The target was a fungal DUF1687-domain-containing protein with this sequence: MFKRIFGEHGAKNVVTLFHKPSNEASTRVLTLLKQANAQSVAHATEDQASSHQAQNKAERTEFDLEVTEEPPTGDQLKSIMEYLGGSPSNVIQGASDESDALRRLKADANTFQRPLVVDWNQGKAVVGENESEILKLVRAIPKETGKA

The starting binder was a nanobody (VHH) of 125 residues: QVQLQESGGGLVQAGGSLRLSCAASGRTFSRLLMGWYRQAPGKEREFVATIVMGGSTSYADSVKGRFTISRDNAKNTVYLQMNSLKPEDTAVYYCAASGNPPPFSRSDPSTIDYWGQGTQVTVSS

Computed backbone of the complex, before any changes:
């Protein structure tokens, strides 16, 4: 594994989508995130004409998008629940507290709610397909100059 | 290359306080995911606390409410304020860093990119 990322790459936020390909809502979230990151794949947002400034934004990579179909690790789940701050049941079906959420996840990975979007650097997460909340998360990411 | 150096350990009576410091070398300190682990004699190294770039903190259950992690980007330093210390807090405390979120594994120290040399904390009863 190449570790020099710390010096150069650590300026970009890492946003993870916990994706469920069989779920159309999750696929819409994936499309939304790809569009927000690159501005090159438009879908439901073509109602308004794109501007030159929007195209310039698409040329600047604002975050690294990581898409995974795997459930979160226990550590990731703890972080997600801390970021959200609400009931663990919003993330793990039926969970009453953090310990119960961890036990339920270990027993049945299908209890994990997807899609779920996390910006690990900001410590923010969104459960479900709420487009406005996902866009708020992405728009809070500091803009950066794109790098080859 | 990131180098981490801990300081502030020592001997303290139960109920007392210590503040650990970890100086990090590197131009990108503000972008590192920083944390503290500890290892008691005969035990595995365990997670204590972490702080993300955005300032959000996380703690092991055993230290919540007693320990506070913080960072000072101007000094390239992360701190662990340890209050209400108990004999079971006795351990070598290690500063840890990762530039690769998601959060480094709290239960699997092998995922950590950089470690300090450690500083001894001994809490007498």
């Amino acid at each position: 594994m190449f570790k020099r990322i710390f010096g150069e790459h650590g300026a970009k936020n890492v946003v993870t989508l916990f994706h469920k390909p069989s779920n159309e809502a999750s696929t819409r979230v994936l499309t939304l995130l790809k569009q927000a990151n690159a501005q090159s794949v438009a879908h439901a947002t073509e109602d308004q004409a794109s501007s030159h400034q929007a195209q310039n934004k698409a040329e600047r990579t604002e975050f690294d998008l990581e898409v995974t179909e795997e459930p979160p690790t226990g550590d990731q789940l703890k972080s997600i629940m801390e970021y959200l701050g609400g009931s663990p049941s919003n993330v793990i079906q039926g969970a009453s507290d953090e310990s119960d959420a961890l036990r339920r996840l270990k027993a049945d990975a299908n209890t994990f709610q997807r899609p779920l979007v996390v910006d690990w650097n900001q410590g923010k997460a969104v459960v479900g397909e709420n487009e406005s909340e996902i866009l708020k998360l992405v728009r809070a990411i500091p803009k950066e100059t794109g790098k080859a | 290359q990131v180098q981490l150096q801990e300081s502030g350990g020592g001997l303290v009576q139960a109920g007392g306080s210590l503040r650990l410091s970890c100086a990090a070398s590197g131009r990108t300190f503000s972008r590192l995911l920083m944390g503290w682990y500890r290892q008691a004699p005969g035990k595995e190294r365990e997670f204590v606390a972490t702080i993300v770039m955005g300032g959000s903190t996380s703690y092991a259950d055993s230290v919540k409410g007693r320990f506070t992690i913080s960072r000072d980007n101007a000094k390239n330093t992360v701190y662990l304020q340890m209050n209400s210390l108990k004999p079971e807090d006795t351990a070598v405390y290690y500063c840890a860093a990762s530039g690769n979120p998601p959060p480094f594994s709290r239960s699997d120290p092998s995922t950590i990119d950089y470690w300090g040399q450690g500083t001894q904390v001994t809490v007498s009863s």

The site on the target comprised a helical face (D75, Q76, K78, S79, E82 and Y83), strand residues V14, E66 and G123, and loop residues H9 to N13, W120 to Q122 and P142. Numbering runs sequentially along each chain and follows no antibody scheme. Every structure and binding effect described here was computed, not measured.

The first variant carried S56V in the binder's CDR2. The starting design could not be placed reliably on the target, so its serine had no assignable contacts. Predicted affinity increased, and the variant became the best design so far. The valine lay against target Y83, suggesting that a small nonpolar side chain beside this aromatic ring helped to seat the loop.

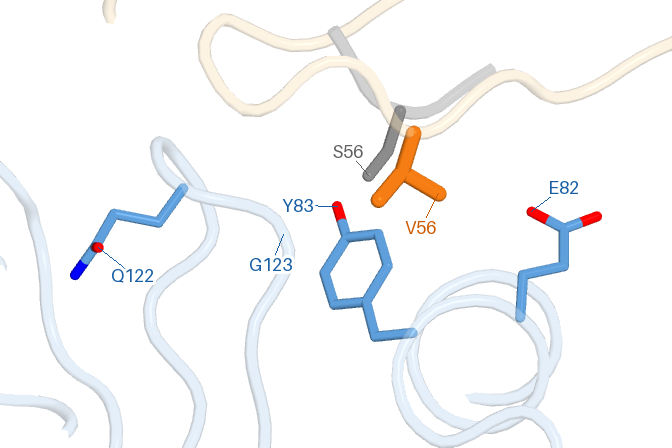
S56V with target E82, Y83, Q122 and G123; in the close-ups the old side chain is gray, the new one orange and the target's residues blue. Each close-up shows one of several predicted models, with close polar atoms joined by dashes; the text goes by what most predictions agree on, which may be fewer bonds.

P102E replaced a CDR3 proline that rested on target V14 and W120. This variant was a far poorer predicted binder and was set aside. No dependable binding geometry emerged. Valine and tryptophan form a hydrophobic surface, where a carboxylate would probably give up its surrounding water and receive little in return.

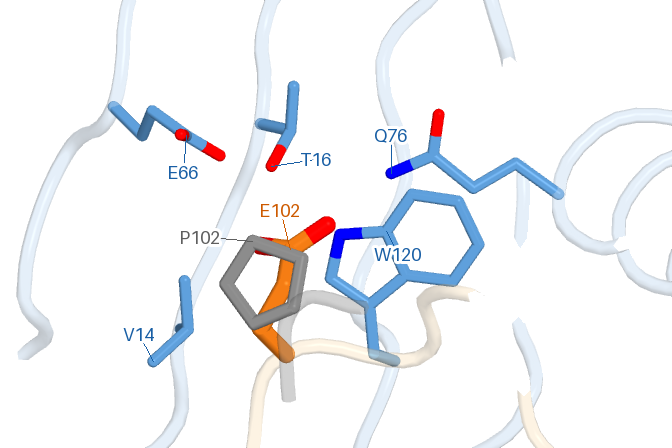
P102E, laid onto the earlier design's pose, with target V14, T16, E66, Q76 and W120.

G54S added a side chain to a CDR2 glycine that only grazed target N121 and Q122. Predicted affinity was essentially unchanged, so glycine stayed. The serine hydrogen-bonded to the backbone of target Q122 through both its backbone and its side chain. Binder M53 also met that glutamine, and the backbone of binder G99 bonded to target N121. The contacts did not explain why these additions brought no net benefit.

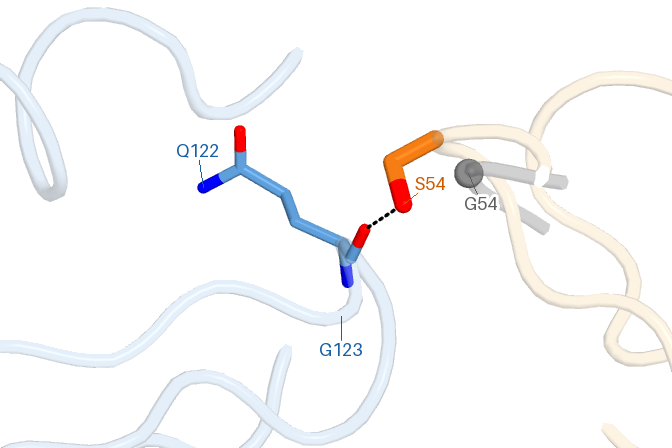
G54S beside target Q122 and G123.

P102A put alanine in place of the proline lying against target V14 and W120. The variant was predicted to bind much more tightly, and the change was carried forward. Alanine kept both hydrophobic partners, and its backbone formed a hydrogen bond with target Q76. Elsewhere, the backbone of binder R31 bonded to target N121, and binder M53 settled against target Q122. Proline restricts the backbone and lacks an amide hydrogen, so alanine may have let the loop fit better without bringing in the charge that glutamate had.

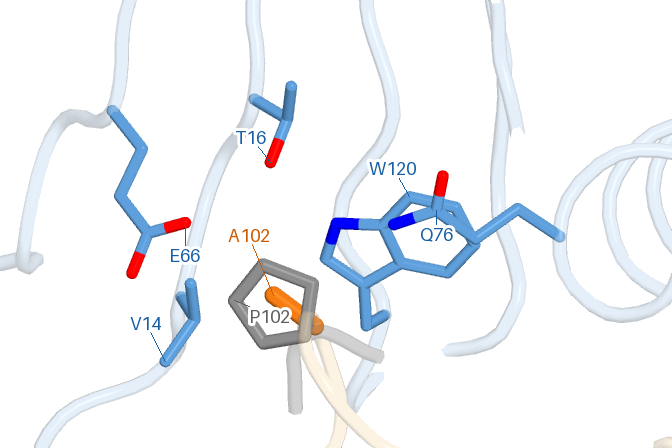
P102A among target V14, T16, E66, Q76 and W120.

V52S+G99T altered CDR2 and CDR3 together. Binder V52 had brushed target Y83 and the stretch from W120 to G123, while binder G99 had lightly touched target K12, V14 and N121. The pair came out far behind in the prediction and was dropped. The new serine lay against target N121 and bonded to its backbone, but the threonine found no lasting partner. The nanobody shifted, gaining some packing while its R31 lost hydrogen bonds to target N13 and N121. Either change could have caused the displacement.

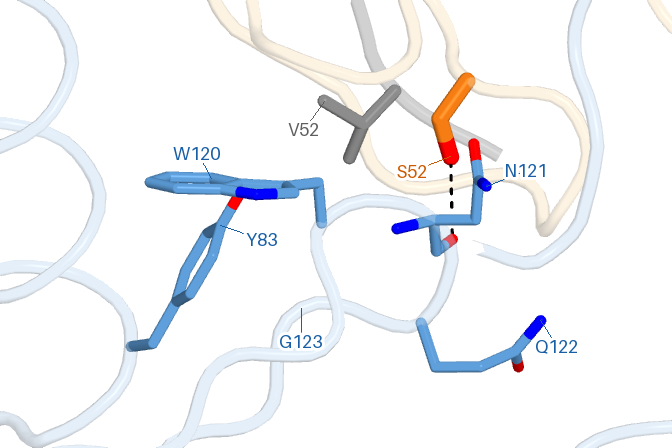
V52S with target Y83 and W120 to G123.

R106F replaced a well-connected CDR3 arginine. It had formed a salt bridge with target E82, a hydrogen bond with S79 and a backbone hydrogen bond with D75, while lying along target D75 and K78. Predicted affinity decreased sharply, and arginine was retained. The variant had no reliable placement, plausibly because a phenyl ring offers neither the charge nor the hydrogen-bond donors that suit this polar helical face.

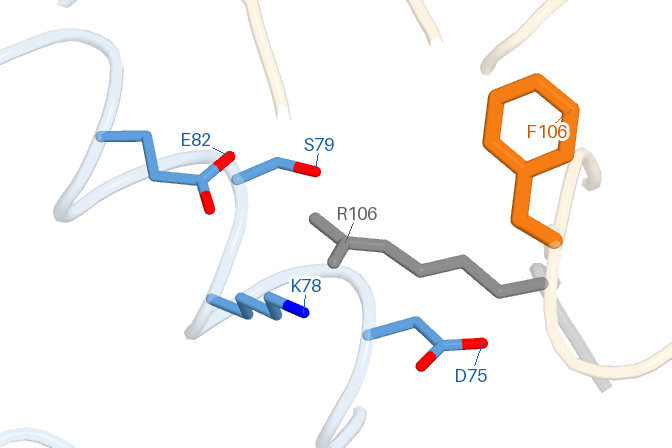
R106F with target D75, K78, S79 and E82.

R27V+R106Y changed the same helix-facing arginine along with binder R27, a CDR1 residue without a regular target contact. The result was a poorer predicted binder, and neither change was kept. Tyrosine preserved the backbone bond to target D75 and the packing against D75 and K78, but not the links to S79 and E82. The valine made no lasting contact. The missing polar interactions were a likely cause, as with phenylalanine, although the effect of R27V was not isolated.

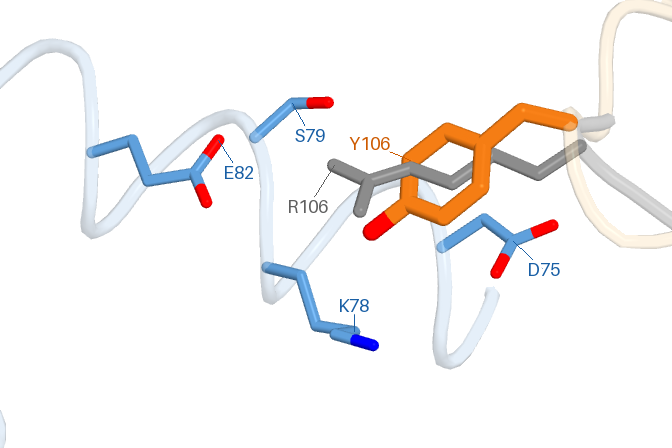
R106Y with target D75, K78, S79 and E82.

In S58K+G99Y, the original CDR2 serine had hydrogen-bonded to target E82, and the glycine had skimmed target K12, V14 and N121. This variant was predicted to bind far more weakly and was discarded. Its position on the target was uncertain. Both changes put large side chains where small ones had been, so crowding at either position was a reasonable explanation.

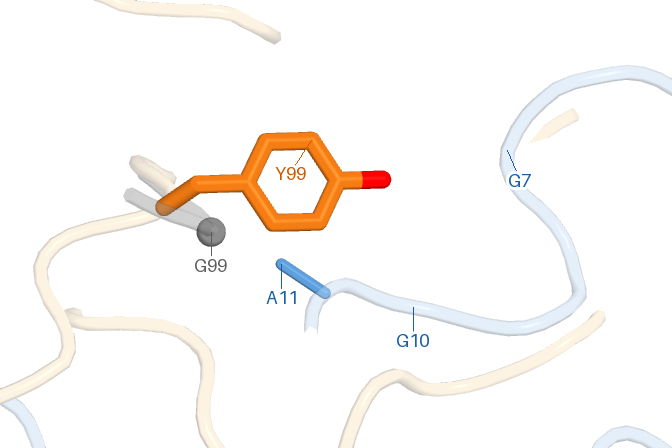
G99Y, superimposed on the earlier design's pose, with target G7, G10 and A11.

G99A added just a methyl group to that glycine near target K12, V14 and N121. It came out ahead in the prediction and joined S56V and P102A in the best design so far. Alanine made only glancing contact with target G10 and N121, too little to explain the gain. Because it allows fewer backbone conformations than glycine, it may have steadied CDR3 while taking up little room.

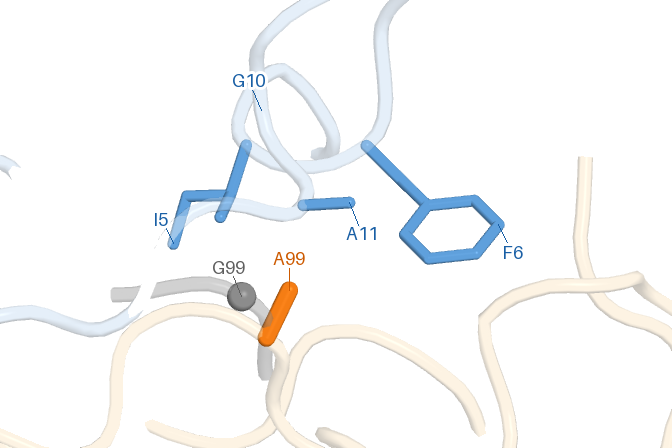
G99A near target I5, F6, G10 and A11.

L32I exchanged a CDR1 leucine, which had no persistent target contact, for its isomer. Predicted affinity decreased greatly, so leucine remained. The complex could no longer be modelled with confidence, and no contact made by the leucine accounted for this. Isoleucine branches closer to the backbone and may have disturbed the loop's shape or its packing within the nanobody.

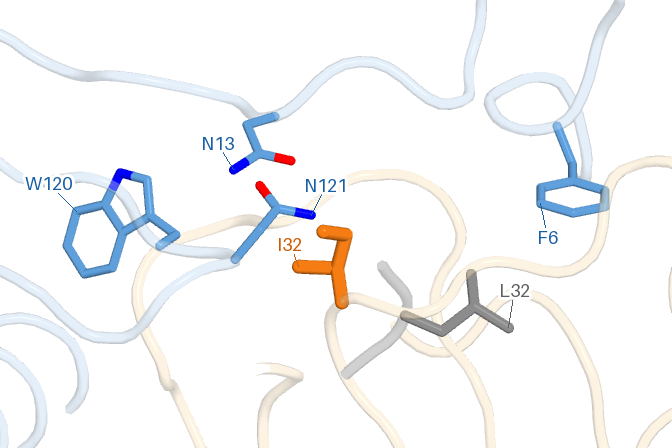
L32I, laid onto the earlier design's pose, with target F6, N13, W120 and N121.

R31S shortened the neighbouring arginine, which had rested on target A11 and P142 and hydrogen-bonded to their backbones. It had also bonded to target N13 and, through its own backbone, to target N121. The change was expected to reduce affinity substantially and was not adopted. Serine only brushed target A11 and N121. The nanobody moved, losing the backbone bond between its G54 and target Q122 and the packing of its R106 against target K78. The arginine's reach probably helped to hold the whole binder in position.

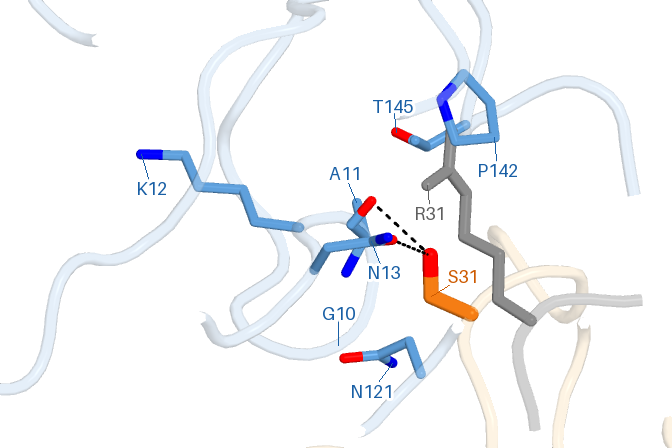
R31S with target G10 to N13, N121, P142 and T145.

S58R+D113V replaced the serine bonded to target E82 and a CDR3 aspartate that had no stable target partner. The combination was a much poorer predicted binder and was left behind. It gave no trustworthy model of the complex. As in S58K+G99Y, a long basic residue occupied binder position 58, but the accompanying change again prevented a firm attribution.

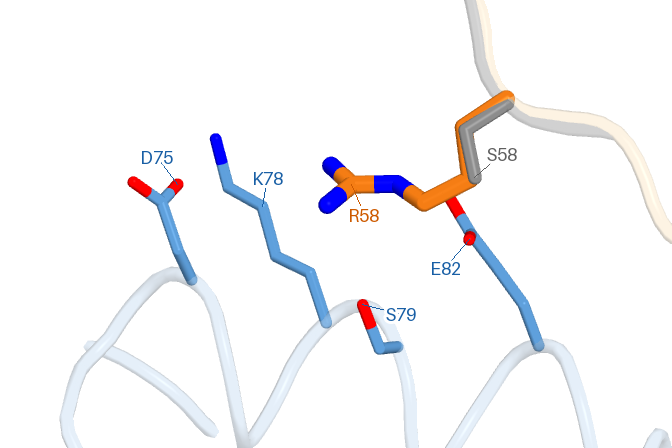
S58R, overlaid on the earlier design's pose, with target D75, K78, S79 and E82.

V56S restored the starting serine where valine now lay against target E82, Y83 and G123. The variant was predicted to bind more weakly, and valine stayed. Serine still touched target Y83 and bonded to the backbone of G123, while binder G54 switched its backbone bond from target Q122 to N121. The added hydrogen bond apparently did not repay the loss of nonpolar bulk, in agreement with the first variant.

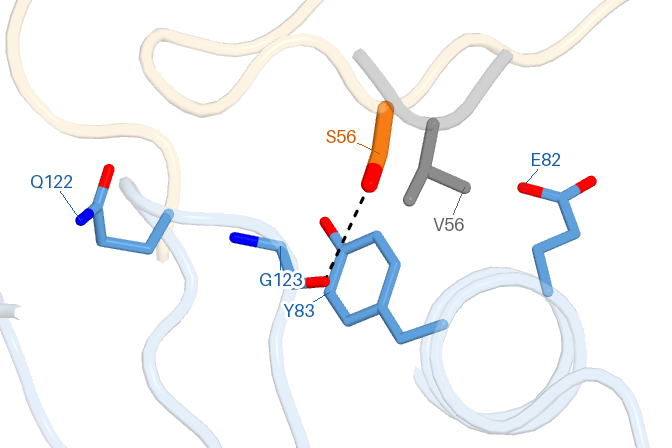
V56S beside target E82, Y83, Q122 and G123.

T28N+P103R changed a CDR1 threonine resting on target F6 and A11 and a CDR3 proline with no consistent target contact. Predicted affinity increased, and both changes entered the best design so far. The asparagine had no lasting partner, whereas the arginine formed a salt bridge with target E66. Binder A102 gained packing against target V14 and the backbone of binder S107 bonded to target D75, although binder R31 lost its bond to target P142. The new charge pair was a plausible source of the gain, but neither change was tested alone.

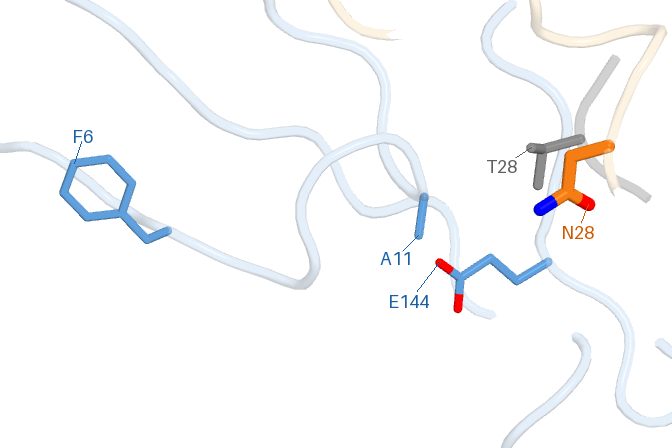
T28N with target F6, A11 and E144.

S58R, on its own, replaced the serine that hydrogen-bonded to target E82. It came out far behind in the prediction and was not kept. The arginine formed salt bridges with target E82 and E98, but also sat near the positive charge of target K78. Binder R106 now faced that like charge too, and lost both its packing there and its backbone bond to target D75. Repulsion and disturbance of this neighbour probably outweighed the salt bridges, which also fitted the earlier variants with a basic residue at position 58.

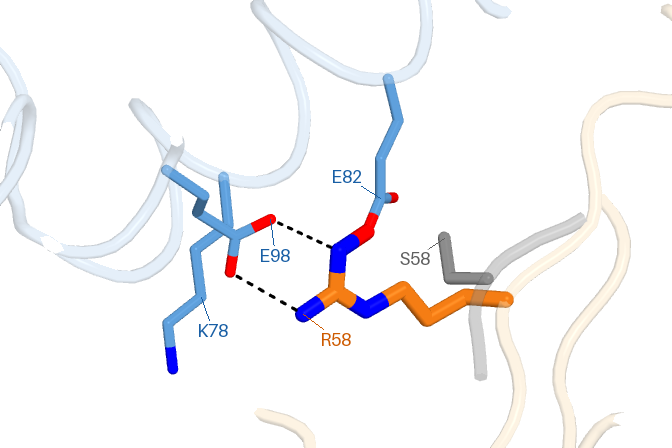
S58R among target K78, E82 and E98.

R31W+S105R removed the CDR1 arginine bonded to target N13 and the A11 backbone, together with a CDR3 serine bonded to target D75. The pair was expected to reduce affinity greatly and was set aside. No well-defined complex was obtained. Tryptophan cannot reproduce arginine's hydrogen bonding, and arginine may have been too long for the serine's place, but the two effects could not be separated.

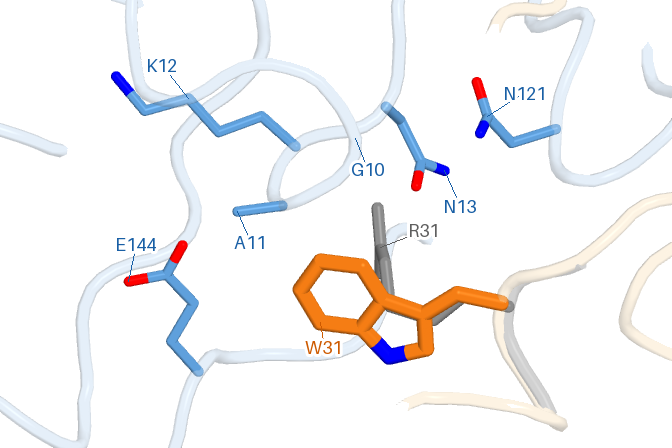
R31W, laid onto the earlier design's pose, with target G10 to N13, N121 and E144.

The best design overall carried T28N+S56V+G99A+P102A+P103R. It was a far better predicted binder than the start, and its interface was modelled with confidence.

Its sequence was: QVQLQESGGGLVQAGGSLRLSCAASGRNFSRLLMGWYRQAPGKEREFVATIVMGGVTSYADSVKGRFTISRDNAKNTVYLQMNSLKPEDTAVYYCAASANPARFSRSDPSTIDYWGQGTQVTVSS

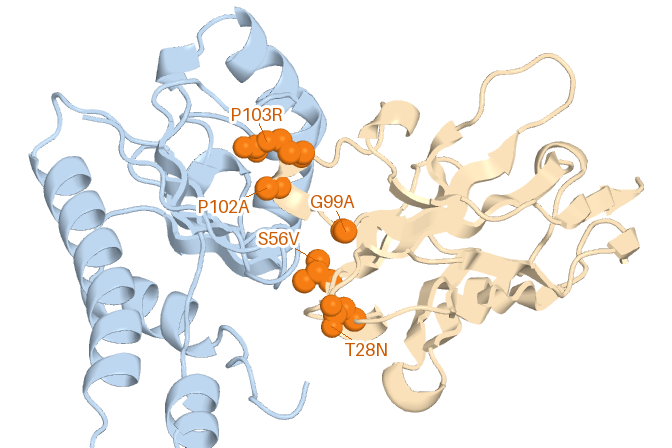
The final complex, with the target pale blue, the binder pale orange and the side chains that differ from the start as orange spheres.

Against this target, the predictions favored compact nonpolar side chains on the hydrophobic surfaces: valine at binder position 56 against target Y83 and G123, and alanine at 102 against target V14 and W120. Binder M53 and P101 extended this packing around target N121, and binder N100 bonded to target H9. Arginine was favored at binder position 31, reaching target A11 and N13, and at 106, reaching target S79 and E82. It probably also helped at 103, opposite target E66. Short polar residues completed the contact with the helical face, with binder S58 bonding to target E82 and binder S105 and S107 to target D75. Alanine at binder position 99 and leucine at 32 were preferred despite little direct contact.

The predictions disfavored a negative charge at binder position 102, a long basic side chain at 58, an aromatic ring at 106, serine at 31 or 56, and isoleucine at 32. Residues larger than alanine at 99 also fared badly, though they were tried only in combination. Added hydrogen bonds and salt bridges did not by themselves raise predicted affinity, and the favored designs kept the nonpolar packing intact and the binder's R31 and R106 engaged.